Fitting an antibody to a bacterial plasmid maintenance system killer protein

This site on the bacterial plasmid maintenance system killer protein posed a problem of mixed chemistry. Its helices and loops set acidic and basic side chains beside prolines and other nonpolar groups, so a binder had to cover greasy surface without stranding charges away from water.

The target sequence: MIWTLADDATRDIWNGVNSRAARRIPKELWPIVRRKMDQIDAVTRLDDLRVPPGNRLHALTGDLAGQHAVRVNDQYRIVFRFEGSDAFDVRCTDYH

The starting antibody Fv: VH: QVQLVQSGAEVKKPGASVKVSCKAFGYTSTDYIMHWVRQAPGQGLEWVGWISFDDGLTNYAQKFQGRVTMTRDTSISTAYMELSRLRSDDTAVYYCARADIDLMVMDIWGQGTMVTVSS VL: DIQMTQSPSSVSASVGDRVTIACRASESVRKYVNWYQQRPGKAPQLLIYASNWLQSGVPSRFSGSGSGTDFTLTINSLQPEDFATYYCQQDWGLTLTFGGGTKLEIK

Co-folded model of the target and the binder:
Amino acid sequence: MIWTLADDATRDIWNGVNSRAARRIPKELWPIVRRKMDQIDAVTRLDDLRVPPGNRLHALTGDLAGQHAVRVNDQYRIVFRFEGSDAFDVRCTDYH
Amino acid sequence: QVQLVQSGAEVKKPGASVKVSCKAFGYTSTDYIMHWVRQAPGQGLEWVGWISFDDGLTNYAQKFQGRVTMTRDTSISTAYMELSRLRSDDTAVYYCARADIDLMVMDIWGQGTMVTVSS
Amino acid sequence: DIQMTQSPSSVSASVGDRVTIACRASESVRKYVNWYQQRPGKAPQLLIYASNWLQSGVPSRFSGSGSGTDFTLTINSLQPEDFATYYCQQDWGLTLTFGGGTKLEIK
């Protein structure tokens, strides 16, 4: 399950709130972001996120070591920490 | 312009195999999954399976496990569905439909390929 | 497999009417139901994805709603070109399944 969200844009997109914060992420991506978050919320094992293959699940390195990402598109990804069966600090961010 | 063009109609005898092709135009195929969906005359839509163009990963409906094989050739942007041990109730129009690898939604459909199985 | 039960199987309506088609999943599919239109002799066309997102190029008289197990497609101000069969489909489960279809006949 998703326990915590790291920013207002991610929270508002997941809750279906059309706010200024949510609009920092292009609206055409909101269905993809919600679907990826619903997958993160539903899985009990991190490796279950390797499907569908478009997720491109991978571990992060450097300052983000211990975190993981799934792809949204060429510009955006969802970053999170996964412990046990729960996800923390979930956020949709730009790759740069 | 984005489109999917399928191979022509096929007439087969029971026990034979058929291989239908679906060529993609106007987009980068490796970002997409290709679904196959069939429709028997006067009937509804039935999902057969999908193939990922990127890595060739497949997922088949249980009903078709062991009889269907999906392949692709990325160099010509073409997906294939082969159905073996044909029976009369395999008579249908077979559609290919692409889906964004992230959304899984069938946004562009081929024109359909009629496969007739008769003795 | 997740079963999709679609109702009614057919409906007859007049131009300008509001038509609603229902779809029920055998277990929760969250919001992951798509709607397709199929005109006679043609391939299906996507109308709605993820319950309520309108596909590009689809007229705004089409709308969708629902989550969990119960979903609807609504056509406001029915037009002659809306004569077709409509299918719901879920893509949340490991396998994809379609509803049985609803044939819309224009009076």

Nothing was measured; all structures and outcomes here were computed predictions. Numbering runs sequentially along each chain. Binder residues are labelled heavy or light, and unlabelled residues belong to the target. Each mutant was built on the incumbent, the best design so far.

With heavy I101V/D102L in CDR-H3, binding was likely to be comparable to the start, which remained the incumbent. Valine kept G54 but lost P53. Leucine traded salt bridges with K36 and R71 for broader packing that reached I32, G54 and V72, perhaps an even exchange.

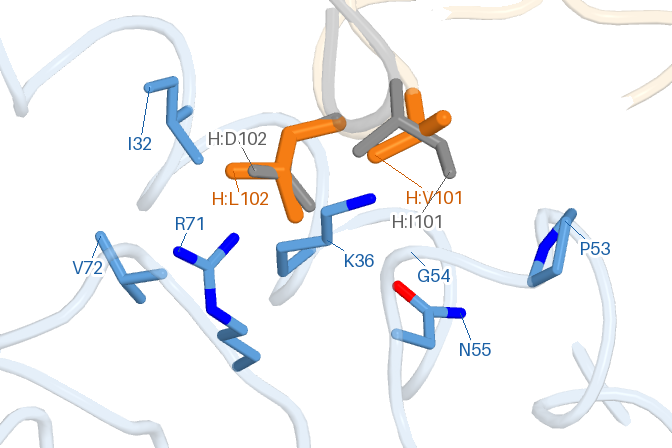
Heavy I101V/D102L near target I32, K36, G54 and R71, with old side chains gray, new ones orange and target residues blue. Only one of the repeated predictions is pictured each time, with dashes for its possible hydrogen bonds; the text follows the consensus of the predictions, so the two can differ.

All told, the light Y32F/D91F mutant was predicted to bind far more weakly. Light Y32 in CDR-L1 had hydrogen-bonded to D38 and the helix backbone, while light D91 in CDR-L3 had paired with R35. Phenylalanine could supply neither interaction, but the mutant could not be placed reliably, leaving its contacts unknown.

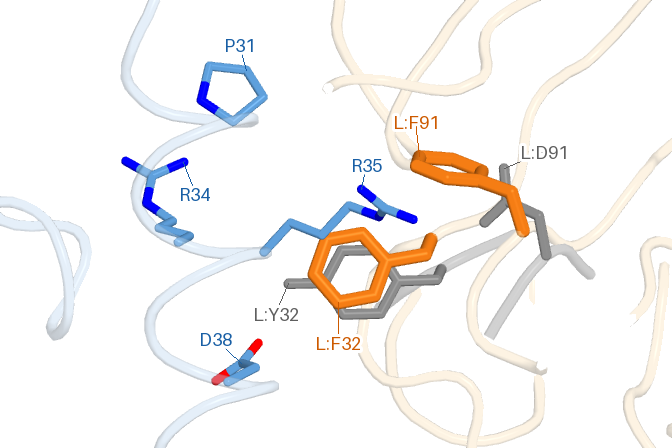
Light Y32F/D91F with target R34, R35 and D38.

Heavy I101V with light R30Y/D91N, compared with the incumbent, produced equivalent predicted binding. In CDR-L1, tyrosine replaced salt bridges to D38 and D41 with a D41 hydrogen bond and added packing on A42. Asparagine held R35 without a charge, and the valine backbone bonded to G54. These gains may have offset the lost ion pairs.

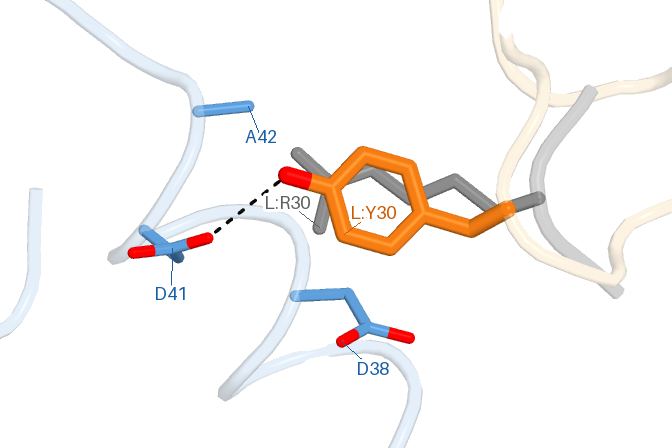
Light R30Y with target D38, D41 and A42.

When heavy D54E/I101V and light L94K were made, binding was likely to be better, and this mutant became the incumbent. The CDR-H2 glutamate preserved a salt bridge to R56, valine let go of P53, and neighbouring heavy D102 gained packing on I32. The CDR-L3 lysine found no lasting partner. These contacts did not clearly explain the gain.

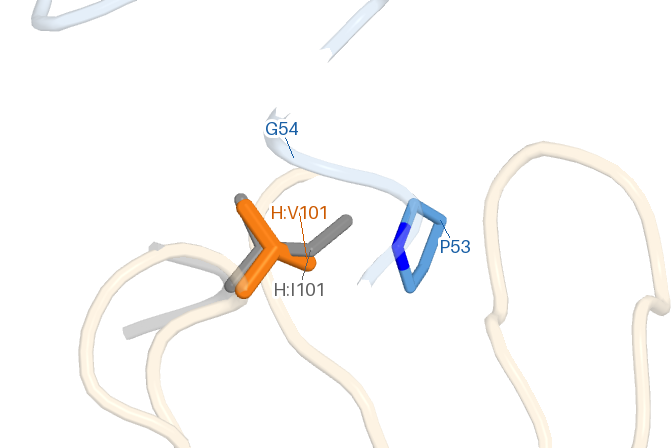
Heavy I101V with target P53 and G54.

Overall, the mutant with heavy L103I and light Y32F/D91L was expected to bind far more weakly. In the incumbent, heavy L103 had rested on I32, and the two light residues had made polar contacts with R35 and D38. No trustworthy arrangement emerged for the mutant. Stripping polar groups from around R35 was again a plausible cause.

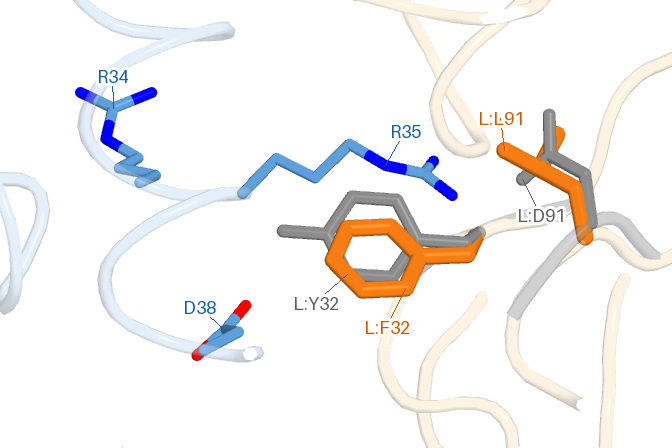
Light Y32F/D91L laid onto the earlier design's pose, with target R34, R35 and D38.

Light R30Y alone, set against the incumbent, produced looser predicted binding. Arginine had formed salt bridges with both D38 and D41, whereas tyrosine lay against D38 and A42 and hydrogen-bonded to D41. In this setting, a neutral ring apparently did not repay the loss of a positive charge beside two acids.

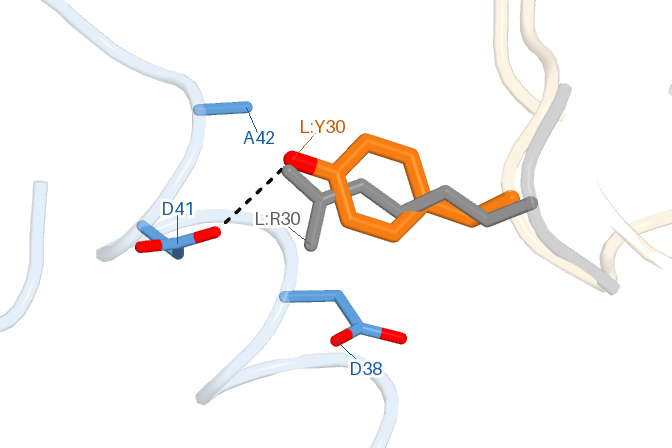
Light R30Y beside target D38, D41 and A42.

With heavy S52L and light W92Y, binding was likely to be much poorer. The CDR-H2 leucine pressed on P53, which serine had only grazed. In CDR-L3, however, tryptophan had covered D38, Q39 and A42, and the smaller tyrosine kept only A42. Light K94 also came near R45. Lost coverage and charge repulsion may both have contributed, though neither change was tested alone.

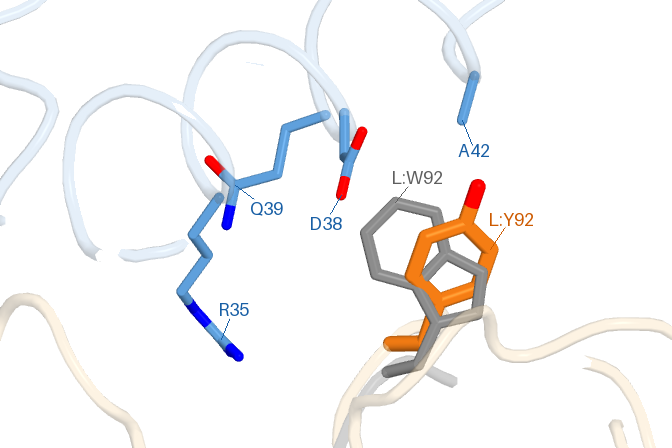
Light W92Y with target D38, Q39 and A42.

All told, the mutant with heavy D55S and light N52S/D91N was predicted to bind no differently. The serines, in CDR-H2 and CDR-L2, replaced residues with little or no target contact. Asparagine kept hydrogen bonds to R35. Elsewhere, heavy V101 gained a backbone bond to G54 while heavy D102 lost its R71 salt bridge, possibly cancelling out.

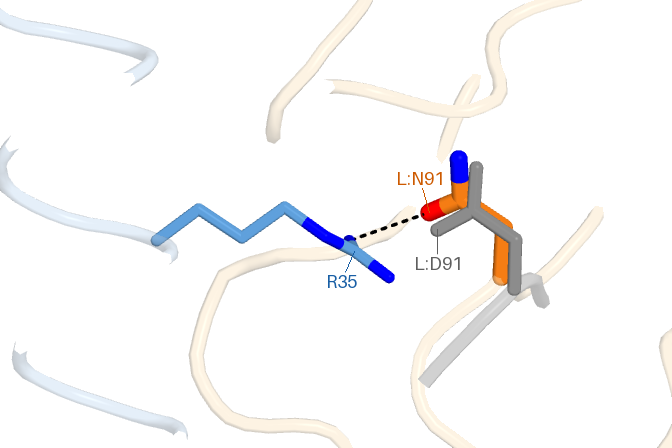
Light D91N with target R35.

Light Y32T, compared with the incumbent, produced tighter predicted binding and was carried forward. Tyrosine had packed against and hydrogen-bonded to both R35 and D38, yet threonine merely brushed R35. The contacts did not explain the gain, although a smaller residue might have eased crowding. Since the tyrosine was dispensable, suspicion for the earlier losses involving light Y32F shifted toward the accompanying nonpolar residues at light 91.

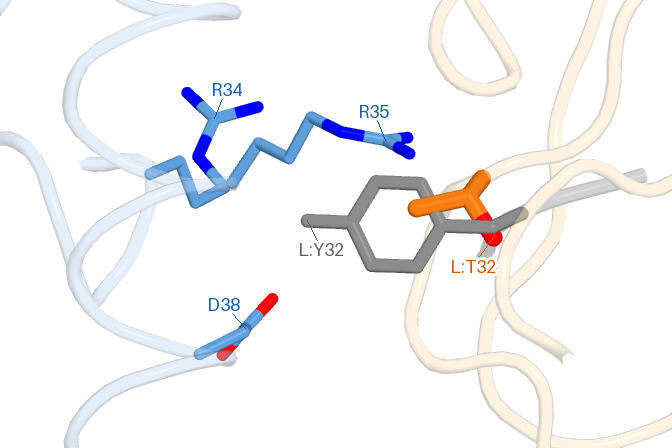
Light Y32T with target R34, R35 and D38.

When heavy V101E/L103E and light W53F were made, binding was likely to be far poorer. Heavy E101 exchanged packing on G54 for a salt bridge to R56, and heavy E103 kept I32 but lost P31. In CDR-L2, tryptophan had spanned K27, W30 and P31, while phenylalanine reached only P31. Thinner coverage of this helix probably outweighed the new ion pair.

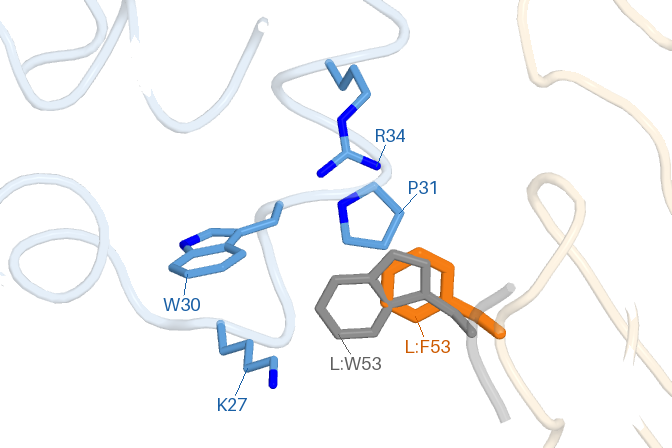
Light W53F with target K27, W30 and P31.

On balance, the mutant with heavy V101E/L103T and light D91N was expected to bind more weakly. Glutamate stayed against G54 and hydrogen-bonded to its backbone, threonine retained I32 without P31, and asparagine replaced the R35 salt bridge with a hydrogen bond. Drawing the glutamate out of water may have been costly, but its effect was not isolated.

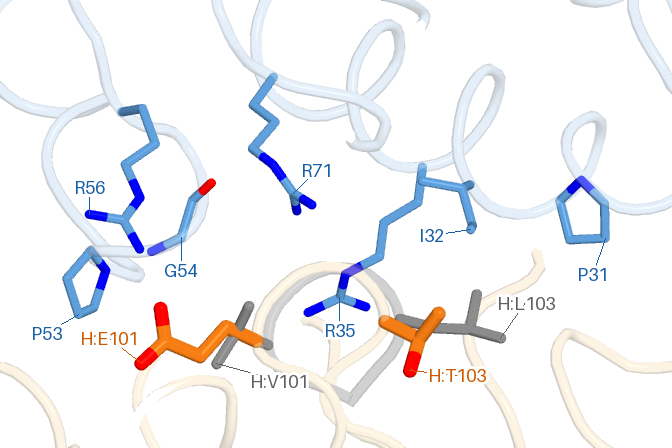
Heavy V101E/L103T with target P31, I32 and G54.

Light R30Y, compared with an incumbent now carrying light T32, produced looser predicted binding. Tyrosine again gave up the D38 and D41 salt bridges for packing and a hydrogen bond. Light T32 settled against R35, seemingly without making up the difference.

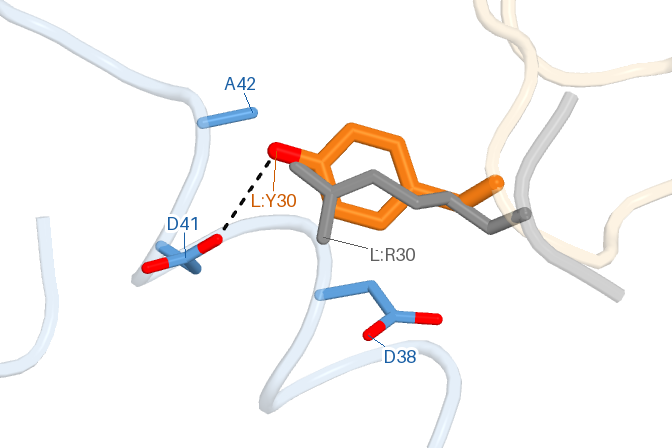
Light R30Y near target D38, D41 and A42.

With heavy L103D, binding was likely to be comparable, and leucine was retained. It had packed on P31 and I32, whereas aspartate only skimmed I32 and R35. Heavy M104 lost R35, but light K31 and light T32 gained packing on R34 and R35 respectively. The light chain may have compensated, which suggested that this leucine was not essential.

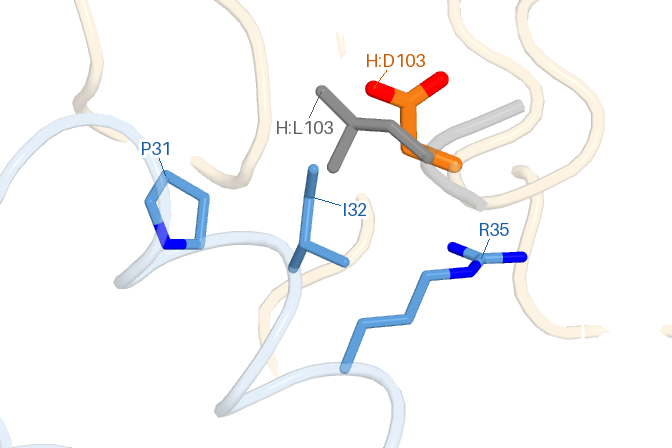
Heavy L103D with target P31, I32 and R35.

All told, the mutant with heavy D102L and light Y49F was predicted to bind more weakly. Leucine packed on K36, G54, R71 and V72 but surrendered the I32 contact and the salt bridges to K36 and R71. The framework phenylalanine met P31 as tyrosine had. Heavy D102L had been tolerated earlier, so either the altered surroundings or the missing tyrosine hydroxyl could have mattered.

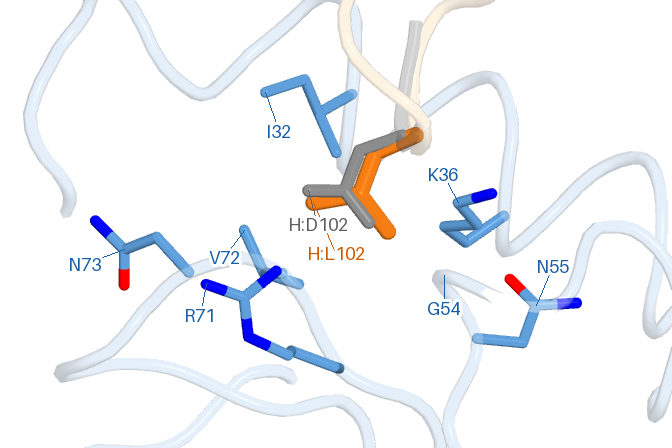
Heavy D102L with target K36, G54, R71 and V72.

Light D91N alone, set against the incumbent, produced tighter predicted binding and was kept. The amide gave up the salt bridge but held R35 through hydrogen bonds. Heavy L103 took over packing on R35 from heavy M104 and added a backbone bond to it, while heavy V101 bonded to the G54 backbone. R35 thus seemed to need a polar partner more than a charged one.

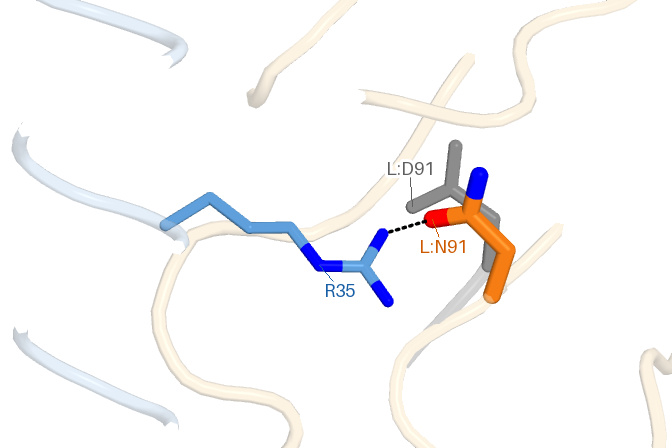
Light D91N beside target R35.

When light R30Y/L96Y was made, binding was likely to be better, and both changes were kept. Light Y30 made its familiar contacts with D38, D41 and A42. In CDR-L3, light Y96 just reached R35, where leucine had made no stable contact, and heavy W50 gained packing on P53. Because light R30Y alone had twice fared worse, the gain plausibly depended on light Y96 or the newly adopted light N91.

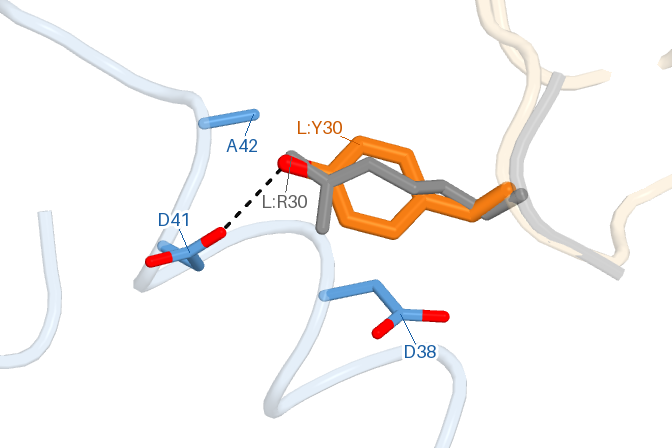
Light R30Y with target D38, D41 and A42.

That mutant was the best design overall, with a confidently modelled interface and far better predicted binding than the start. It carried heavy D54E/I101V and light R30Y/Y32T/D91N/L94K/L96Y.

Its sequence: VH: QVQLVQSGAEVKKPGASVKVSCKAFGYTSTDYIMHWVRQAPGQGLEWVGWISFEDGLTNYAQKFQGRVTMTRDTSISTAYMELSRLRSDDTAVYYCARADVDLMVMDIWGQGTMVTVSS VL: DIQMTQSPSSVSASVGDRVTIACRASESVYKTVNWYQQRPGKAPQLLIYASNWLQSGVPSRFSGSGSGTDFTLTINSLQPEDFATYYCQQNWGKTYTFGGGTKLEIK

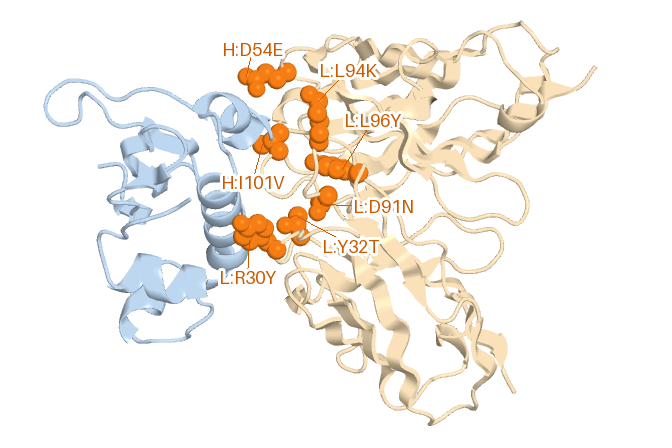
The final complex, with the target pale blue, the binder pale orange and side chains that differ from the start as orange spheres.

The predictions favored broad aromatic cover on the target's helices, with light W53 over K27, W30 and P31, light Y49 on P31, and light W92 over D38, Q39 and A42. Near R35 they preferred a small threonine at light 32 and a neutral amide at light 91. Facing D38 and D41, arginine was preferred at light 30 until tyrosine arrived alongside light Y96.

On the heavy chain, the favored design set acids at heavy 54 and heavy 102 against R56 and K36, a compact heavy V101 against G54, and heavy I33, heavy W50 and heavy M104 over the stretch from V51 to P53. Heavy L103 covered P31, I32 and R35, although aspartate had been tolerated there. The predictions disfavored combinations that made light 32 and light 91 both nonpolar, shrank either of those light-chain tryptophans, or put glutamate at heavy 101, though each of these warnings came from several changes made together.